An exposed phenylalanine, with two aspartates close by on the same helix, marks the binding site on this target, a thioredoxin family protein from an Armatimonadota bacterium. The binder is an antibody Fv, numbered sequentially along each chain rather than by an antibody scheme. All structures and binding outcomes here are computed by a model, and none is measured.

Target sequence: MLIIRVYGPGCSRCEKAFDTMDEALTQAGVEGRIEKVSDVQEMVRAAVIATPVIEIDGRVVCRGRTPGVSEAVTWIMNAAAQEE

Starting design: VH: QVQLQQSDAELVKPGASVKISCKASGYDFIYYSMHWVKQKPEQGLEWIGYIRIYDDKTKYNEKFKGKATLTADKSSSTAYMQLNSLTSEDSAVYFCKMLGKSYWGQGTTLTVSS VL: DIVMTQSQKFMSTSLGNRVSVTCKASQNVEFLLAWFQQKPGQSPKTLIYSASNRYSGVPDRFTGSGSGTDFTLTINNVQSEDLAEYFCQQLRDPPFTFGGGTKLEIK

Folding the sequences together gives this model.
Amino acid sequence: MLIIRVYGPGCSRCEKAFDTMDEALTQAGVEGRIEKVSDVQEMVRAAVIATPVIEIDGRVVCRGRTPGVSEAVTWIMNAAAQEE
Amino acid sequence: QVQLQQSDAELVKPGASVKISCKASGYDFIYYSMHWVKQKPEQGLEWIGYIRIYDDKTKYNEKFKGKATLTADKSSSTAYMQLNSLTSEDSAVYFCKMLGKSYWGQGTTLTVSS
Amino acid sequence: DIVMTQSQKFMSTSLGNRVSVTCKASQNVEFLLAWFQQKPGQSPKTLIYSASNRYSGVPDRFTGSGSGTDFTLTINNVQSEDLAEYFCQQLRDPPFTFGGGTKLEIK
């Protein structure tokens, strides 16, 4: 089971990133949870500087931009293959 | 153990409304989306829509806009689908499902008859 | 809407045989296709995601293949418990449409 975290203070780019990752998870058909992280202490702890930051199973896959759905599907499928 | 328990079968009259429930257990309800599917014996399966529990964002099959309304109660880990202005075409088995694994509810049979 | 077509509504086979269930999309859905099994009187069960990936607990005699518009679910060494209806679903673009189903009969 994948854990997807989207770090950011709730700006429009961060919200679009969250929507994109949710869409990609749906398209991939992979089981995964998705959450927003906007708490300041958690972002400091994760060394988040440029938002949004997208993390899958603890690994950062994207920083400072909103991804495309197709690339997000690829990240999800790669992470799912590594969990085997 | 993940389980999706749906409400009991319904027999209703045309023009009425019904609210079907889907109680989730065995996982963190708010972090996953709930999908709804209609099944008729002769017409197969139709995707109705989903609700993203985290922030209640919904997406609907255009065919079901105005017919179906998807909601969730986070405190009871329960998703709901309300069907309005019922006709005989709404008679079907309705499933909730969690995307990913083989977690489908047991189905709720709706019969609309005059 | 993307139309998903399963051209064979019924298939019949014997135990131990290999069968292939086909699914065709009206437009390119890439690899974004799932396969489901529904046994009589039961809820559907997800077998395959992203065209070729088995879910945990699905026997390895079930394999998915194809991309774009043409997809196949292959059942090797058919067992009696494989008596079911099989559906594809595209997950590329909403509405996430299903194929019409293929009923597999054993013997």
């Amino acid at each position: 089971m994948l854990i997807i975290r989207v770090y950011g203070p709730g700006c429009s780019r961060c919200e679009k990133a969250f929507d994109t990752m949710d869409e990609a998870l749906t398209q991939a058909g992979v089981e995964g949870r998705i959450e927003k992280v906007s708490d300041v202490q958690e972002m400091v702890r994760a060394a988040v500087i440029a938002t949004p930051v997208i993390e899958i199973d603890g690994r950062v896959v994207c920083r400072g931009r909103t991804p495309g759905v197709s690339e997000a599907v690829t990240w999800i499928m790669n992470a799912a293959a590594q969990e085997e | 153990q993940v389980q999706l328990q749906q409400s009991d079968a319904e027999l209703v009259k045309p023009g009425a409304s019904v609210k079907i429930s889907c109680k989730a257990s065995g996982y963190d309800f708010i972090y996953y989306s709930m999908h709804w599917v209609k099944q008729k014996p002769e017409q197969g399966l139709e995707w109705i829509g989903y609700i993203r529990i985290y922030d209640d964002k919904t997406k609907y099959n255009e065919k079901f806009k105005g017919k179906a309304t998807l909601t969730a109660d986070k405190s009871s880990s329960t998703a709901y689908m309300q069907l309005n202005s019922l006709t005989s075409e709404d008679s079907a088995v309705y499933f909730c499902k969690m995307l990913g694994k083989s977690y489908w509810g047991q189905g709720t049979t709706l019969t609309v008859s005059s | 809407d993307i139309v998903m077509t399963q051209s064979q509504k019924f298939m019949s086979t014997s135990l131990g045989n290999r069968v292939s269930v086909t699914c065709k999309a009206s437009q390119n859905v890439e690899f974004l296709l799932a396969w489901f099994q529904q046994k009589p009187g039961q809820s559907p069960k997800t077998l395959i995601y992203s065209a070729s990936n088995r879910y945990s607990g699905v026997p390895d005699r079930f394999t998915g293949s194809g991309s774009g518009t043409d997809f196949t679910l292959t059942i090797n060494n058919v067992q009696s418990e494989d008596l079911a209806e099989y559906f594809c679903q595209q997950l590329r673009d909403p509405p996430f449409t299903f194929g019409g189903g293929t009923k597999l009969e054993i013997k």

The site runs from the target helix carrying F18, D19, D22, T26 and Q27, through a loop at G29 to E31, into a strand at G32 to K36. A second target helix contributes V73 and M77. The heavy chain covers the strand and much of the first helix, while the light chain meets that helix's end, the loop and the second helix. The starting design is the first running best.

## Heavy-chain D28E and light-chain R92K

Would these two changes hurt how the binder sticks to the target?

Result: No, they are predicted to have no real effect. Heavy-chain E28, in CDR-H1, keeps the salt bridge that aspartate makes with target R33. Light-chain position 92, in CDR-L3, hydrogen-bonds to target Q27 through its backbone, which lysine supplies just as arginine does. The starting design remains the running best.

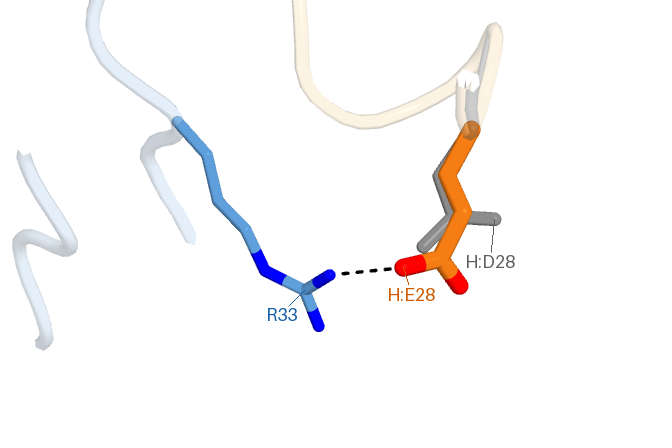
Heavy-chain D28E beside target R33, with the old side chain in gray, the new one in orange and the target in blue. In every panel, a dashed line is a polar contact in that particular model; a bond that most other predictions lack is treated as absent in the text.

## Heavy-chain Y31D and light-chain S50F

How does this variant compare with the running best in affinity?

Result: It is predicted to fall far short and is dropped. In the running best, heavy-chain Y31 lies against target R33 and E35 and forms a backbone-to-backbone hydrogen bond with target I34. Light-chain S50, in CDR-L2, hydrogen-bonds to the backbone of target A28 and touches target M77.

The model cannot place the variant reliably, so its contacts are unknown. Aspartate might be repelled by target E35, and phenylalanine has no hydroxyl and may be too bulky for the serine's place.

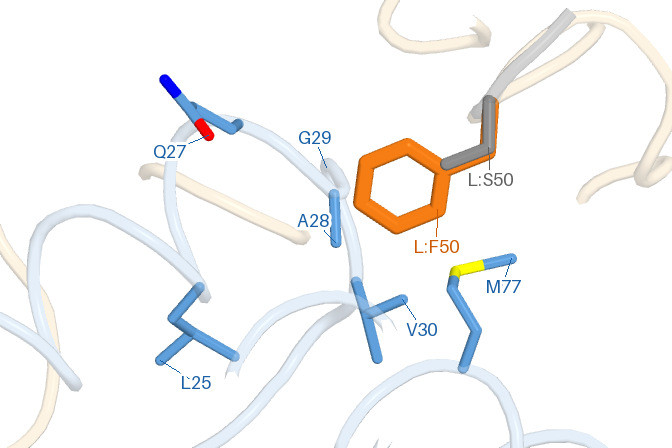
Light-chain S50F, laid onto the earlier design's pose, near target A28, G29 and M77.

## Heavy-chain Y32H and K101G

Does this pair leave the binder's affinity unchanged?

Result: No, predicted affinity increases. Heavy-chain Y32 rests against target M1, G32 and R33. Histidine stays against target R33 and adds a hydrogen bond to the backbone of target G32. In CDR-H3, glycine gives up the lysine's contact with target E31, and elsewhere heavy-chain Y54 loses contact with target E35.

A polar ring may suit the exposed strand backbone, or glycine may give its loop useful freedom; neither change is tested alone. Both carry forward in the new running best.

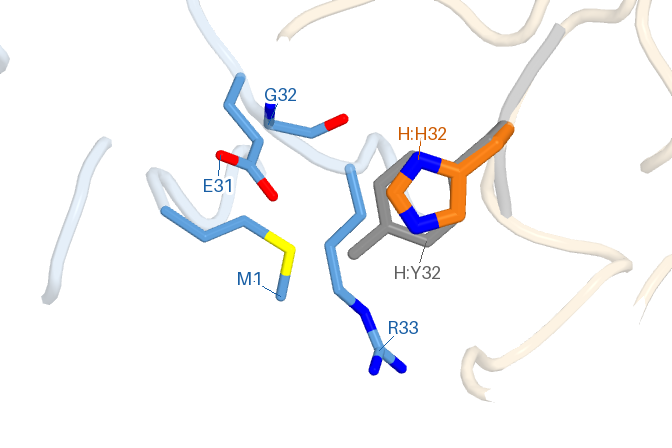
Heavy-chain Y32H beside target M1, G32 and R33.

## Heavy-chain R52K with light-chain Y49H and S50N

Would this variant bind any differently from the running best?

Result: Yes, far more weakly in the prediction, and it is discarded. Heavy-chain R52, in CDR-H2, normally lies against target F18 and forms salt bridges with target D19 and D22. Light-chain Y49, a framework residue, covers target G29, V30 and M77, next to light-chain S50.

No dependable pose emerges. Lysine keeps the charge but lacks arginine's broad, flat tip, which may be needed to span two aspartates. The light-chain changes could equally have spoiled the fit around the target loop.

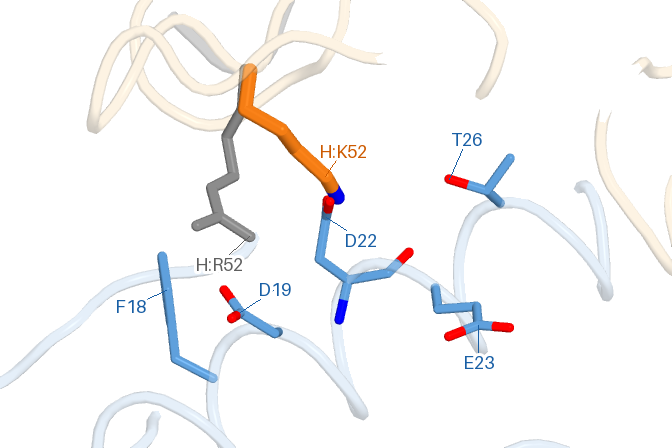
Heavy-chain R52K, laid onto the earlier design's pose, near target F18, D19 and D22.

## Light-chain S50G and L91I

With these changes, would you call the binder stronger or weaker?

Result: Much weaker, as modelled, so neither is kept. Light-chain G50 loses the hydrogen bond to target A28 and only grazes that residue and target M77. Light-chain I91 sits against target Q27 as leucine does. Across the interface, heavy-chain Y31 loses its backbone bond to target I34, suggesting a shift in how the binder sits. The missing hydroxyl is a plausible cause, though isoleucine's different branching may contribute.

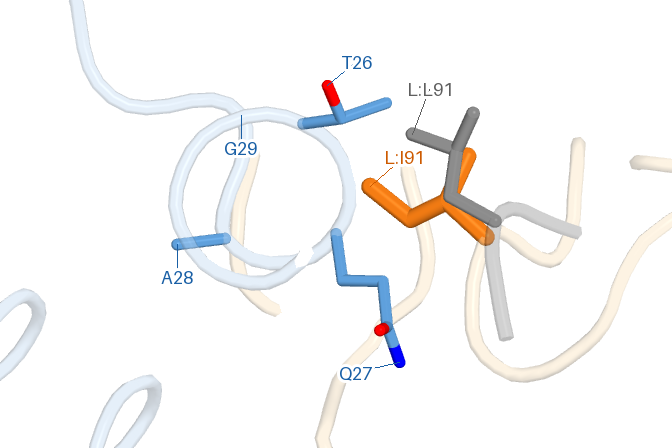
Light-chain L91I near target T26, Q27 and A28.

## Heavy-chain R52S and Y103S with light-chain N53S

True or false: these three serines change binding very little.

Result: False; predicted binding deteriorates sharply, and the running best stands. The variant has no trustworthy pose. Heavy-chain Y103 only brushes target E31, and light-chain N53 only brushes target M77. The likeliest cause is therefore the loss of heavy-chain R52, since serine has neither the charge nor the reach to bridge target D19 and D22. The other two residues could still matter for loop shape.

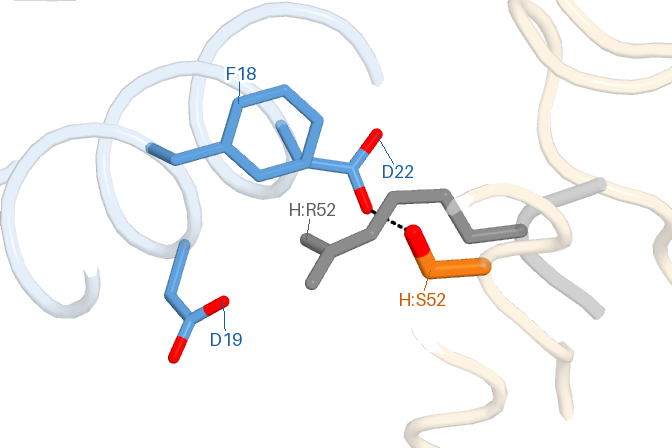
Heavy-chain R52S with target F18, D19 and D22.

## Heavy-chain L99P and light-chain R92L

Would these changes weaken the binder's hold?

Result: No, the model predicts little effect, and they are not adopted. Heavy-chain L99 rests on target L25 and T26, whereas proline leaves both and just grazes target E31. Heavy-chain G100 and G101 gain backbone hydrogen bonds to target E31, which may compensate, while light-chain Y49 loses contact with target G29. Light-chain L92 keeps the backbone bond to target Q27, so a positive charge seems unnecessary there.

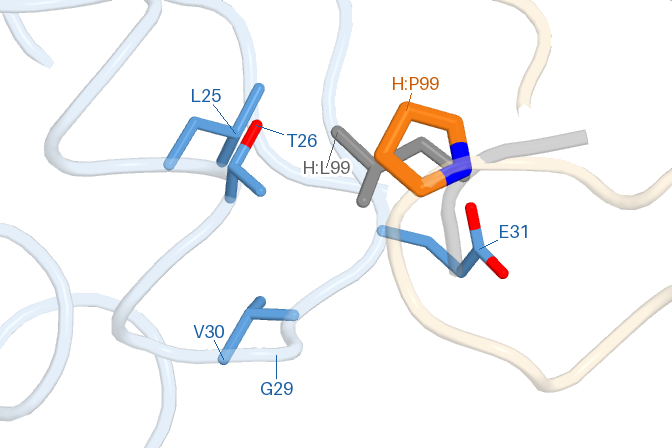
Heavy-chain L99P near target L25, T26 and E31.

## Heavy-chain D28T, S33N and L99N

Where does this variant's affinity stand against the running best?

Result: It is predicted to outperform it. Heavy-chain S33 hardly reaches target D22, but the longer asparagine hydrogen-bonds to it. Heavy-chain N99 trades leucine's nonpolar contacts for a hydrogen bond to target T26, and neighbouring heavy-chain G100 gains a backbone bond to target G32. Heavy-chain T28 gives up the salt bridge to target R33. Heavy-chain R52 packs less against target D22 but keeps that salt bridge.

Small amides appear to suit this polar helix face, although the gain cannot be assigned to one change. All three carry forward in the new running best.

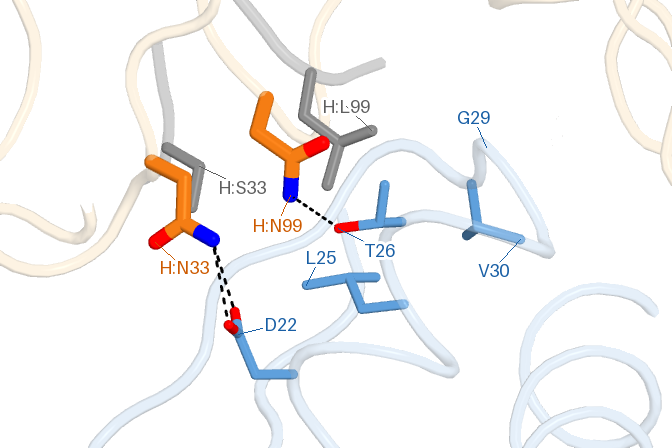
Heavy-chain L99N and S33N near target D22, L25 and T26.

## Heavy-chain Y31G with light-chain L32F and N53H

Does this combination leave affinity intact?

Result: Yes, predicted affinity is about the same, and the running best stays. Heavy-chain G31 loses the ring's contacts with target R33 and E35 but keeps the backbone bond to target I34. Light-chain F32, in CDR-L1, keeps leucine's contact with target Q27 and also reaches target V73. Light-chain H53 settles against target M77 as light-chain Y49 leaves it. Either the tyrosine ring at heavy-chain position 31 contributes little, or the new packing offsets its loss.

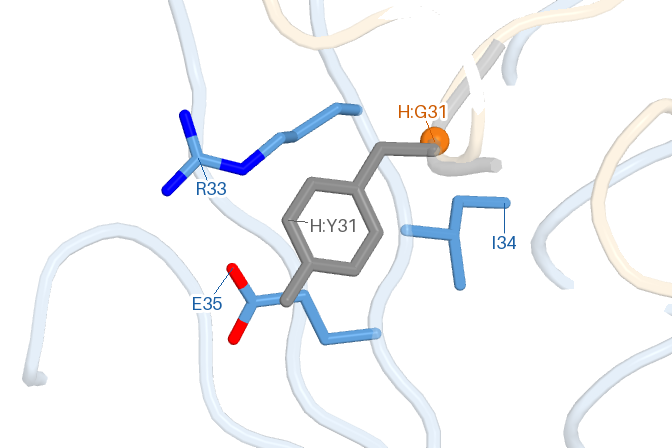
Heavy-chain Y31G beside target R33, I34 and E35.

## Heavy-chain H32F and light-chain L32F

Would the two phenylalanines make the binder behave differently from the running best?

Result: No, predicted binding is essentially the same, and neither is retained. Heavy-chain F32 lies against target M1, G32 and R33 but cannot make histidine's hydrogen bond. Heavy-chain G100 also loses its bond to target G32. Light-chain F32 again adds contact with target V73, which may balance these losses. Neither hydrogen bond looks indispensable.

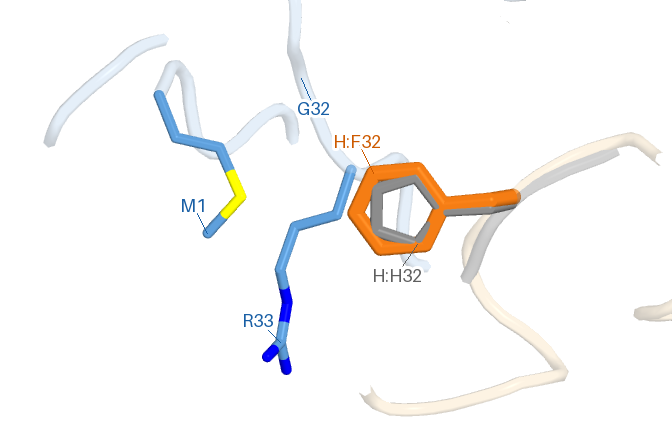
Heavy-chain H32F beside target M1, G32 and R33.

## Light-chain L32V and S50G

Would this pair make a stronger or a weaker binder?

Result: Weaker, according to the prediction, so it is set aside. Light-chain V32 still touches target Q27, but light-chain G50 again loses the bond to target A28 and most contact with target M77. The backbone bonds from heavy-chain Y31 to target I34 and from heavy-chain G100 to target G32 also disappear. Both glycine variants at light-chain position 50 show a similar pattern, suggesting that the serine helps seat the whole binder, though it is never changed alone.

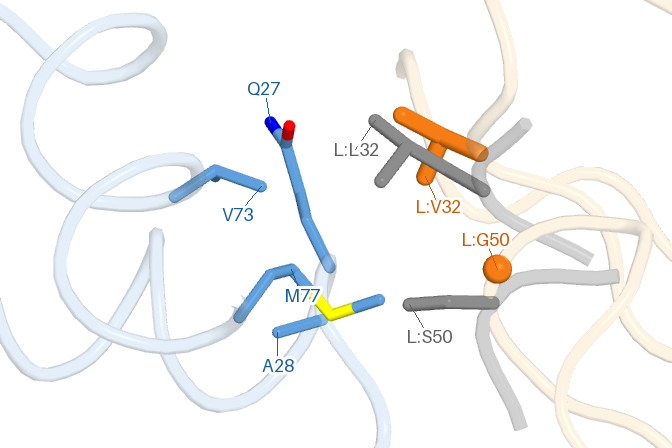
Light-chain L32V and S50G near target Q27, A28, V73 and M77.

## Heavy-chain N33R and light-chain L32E

True or false: these two charges make little difference to binding.

Result: False; modelled binding deteriorates greatly, and both are rejected. Heavy-chain R33 replaces asparagine's hydrogen bond to target D22 with a salt bridge and also bonds to target T26. Light-chain E32 still touches target Q27.

These contacts look favorable and do not explain the drop. Arginine may crowd nearby heavy-chain R52, or glutamate may be costly to shield from water in a place that leucine and phenylalanine both tolerate.

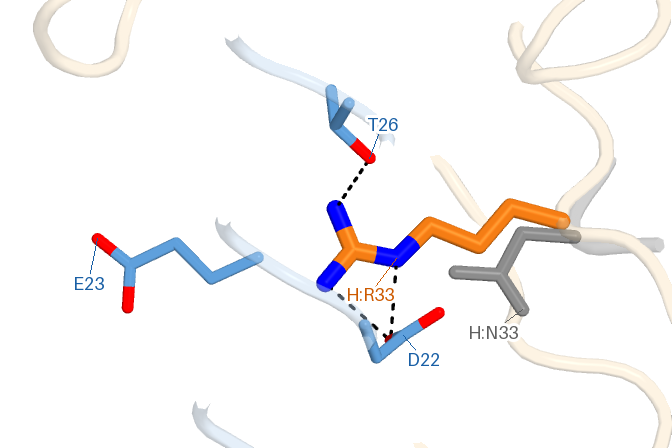
Heavy-chain N33R near target D22, E23 and T26.

## Heavy-chain Y54F and light-chain L91E

Would these changes hurt binding to the target?

Result: Yes, they are predicted to hurt badly and are not kept. Heavy-chain F54 preserves tyrosine's packing on target F18 and K36, and light-chain E91 still meets target Q27. However, three hydrogen bonds vanish elsewhere: heavy-chain Y31 to target I34, heavy-chain N99 to target T26, and heavy-chain G100 to target G32. A charge in leucine's place may unsettle the pose, but a role for the missing tyrosine hydroxyl cannot be excluded.

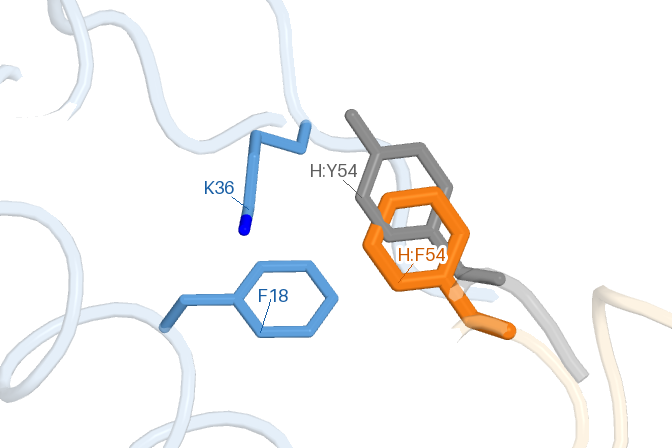
Heavy-chain Y54F beside target F18 and K36.

## Heavy-chain Y31N and G100R with light-chain Y49S

How does this variant measure up to the running best?

Result: Its predicted affinity falls far short, and it is dropped. Heavy-chain R100 gains a salt bridge to target D22 and touches target L25 and G32, but loses glycine's backbone bond. Heavy-chain N31 only skims the strand and no longer bonds to target I34. Light-chain S49 bonds to the backbone of target G29 but gives up the ring's coverage of target V30 and M77. Heavy-chain D55 also comes close to the like-charged target D19. The new bonds apparently cannot make up for a poorer overall fit.

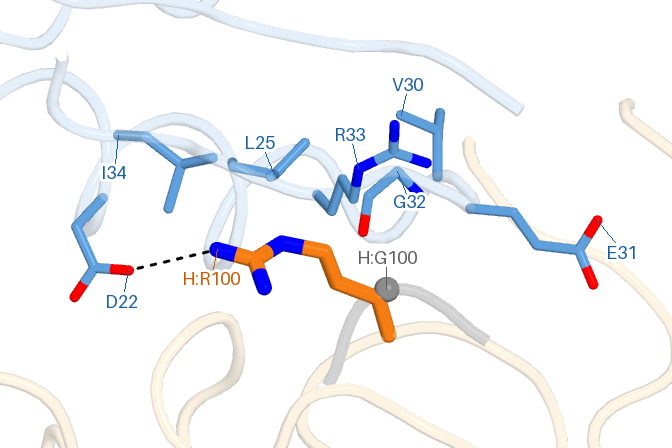
Heavy-chain G100R near target D22, L25 and G32.

## Heavy-chain Y31F, H32F and G101L

Do these three nonpolar replacements leave affinity intact?

Result: No, predicted affinity drops, and the running best stands. Heavy-chain F31 keeps tyrosine's contacts with target R33, I34 and E35. Heavy-chain F32 packs on the strand without histidine's hydrogen bond, and heavy-chain G100 loses its bond to target G32. Heavy-chain L101 only grazes target G29, where glycine has no lasting contact.

Heavy-chain H32F is tolerated earlier alongside light-chain L32F, so it may lack that compensation here. Leucine might also restrict CDR-H3 while offering little in return.

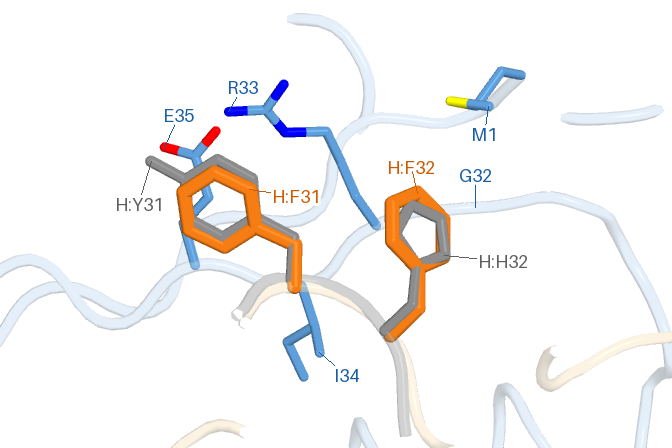
Heavy-chain Y31F and H32F along target G32, R33, I34 and E35.

## What this target wants

The overall best design carries heavy-chain D28T, Y32H, S33N, L99N and K101G, with the light chain unchanged. It is predicted to bind better than the start, and its interface is modelled with confidence.

Final design: VH: QVQLQQSDAELVKPGASVKISCKASGYTFIYHNMHWVKQKPEQGLEWIGYIRIYDDKTKYNEKFKGKATLTADKSSSTAYMQLNSLTSEDSAVYFCKMNGGSYWGQGTTLTVSS VL: DIVMTQSQKFMSTSLGNRVSVTCKASQNVEFLLAWFQQKPGQSPKTLIYSASNRYSGVPDRFTGSGSGTDFTLTINNVQSEDLAEYFCQQLRDPPFTFGGGTKLEIK

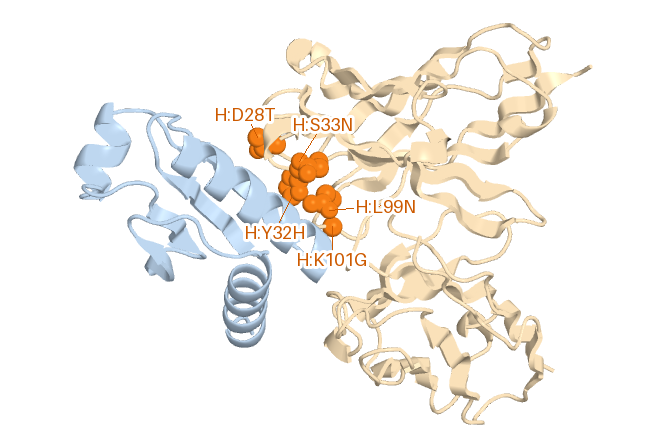
The whole final complex, with the target in pale blue, the binder in pale orange and the side chains that differ from the start as orange spheres.

Because every variant combines changes, the preferences at single positions are inferences. On the first helix, the predictions favor arginine at heavy-chain 52 bridging target D19 and D22, supported by heavy-chain K57 at target D19 and the ring of heavy-chain Y54 against target F18 and K36. Small amides at heavy-chain 33 and 99 supply hydrogen bonds to target D22 and T26.

Along the strand, they favor keeping the backbone bond from heavy-chain 31 to target I34, with a ring at heavy-chain 32 against target R33 and glycines at heavy-chain 100 and 101. In the light chain, they favor tyrosine at 49 over the target loop, serine at 50 bonding to target A28, and leucine at 91 against target Q27. Light-chain 32 accepts leucine or phenylalanine, while heavy-chain 28 and light-chain 92 appear permissive.

The predictions argue against replacing heavy-chain R52 or light-chain Y49, S50 or L91, and against putting glutamate in place of the leucines beside target Q27. They also discourage adding more arginines near target D22: both variants that do so gain a salt bridge yet are predicted to bind far more weakly.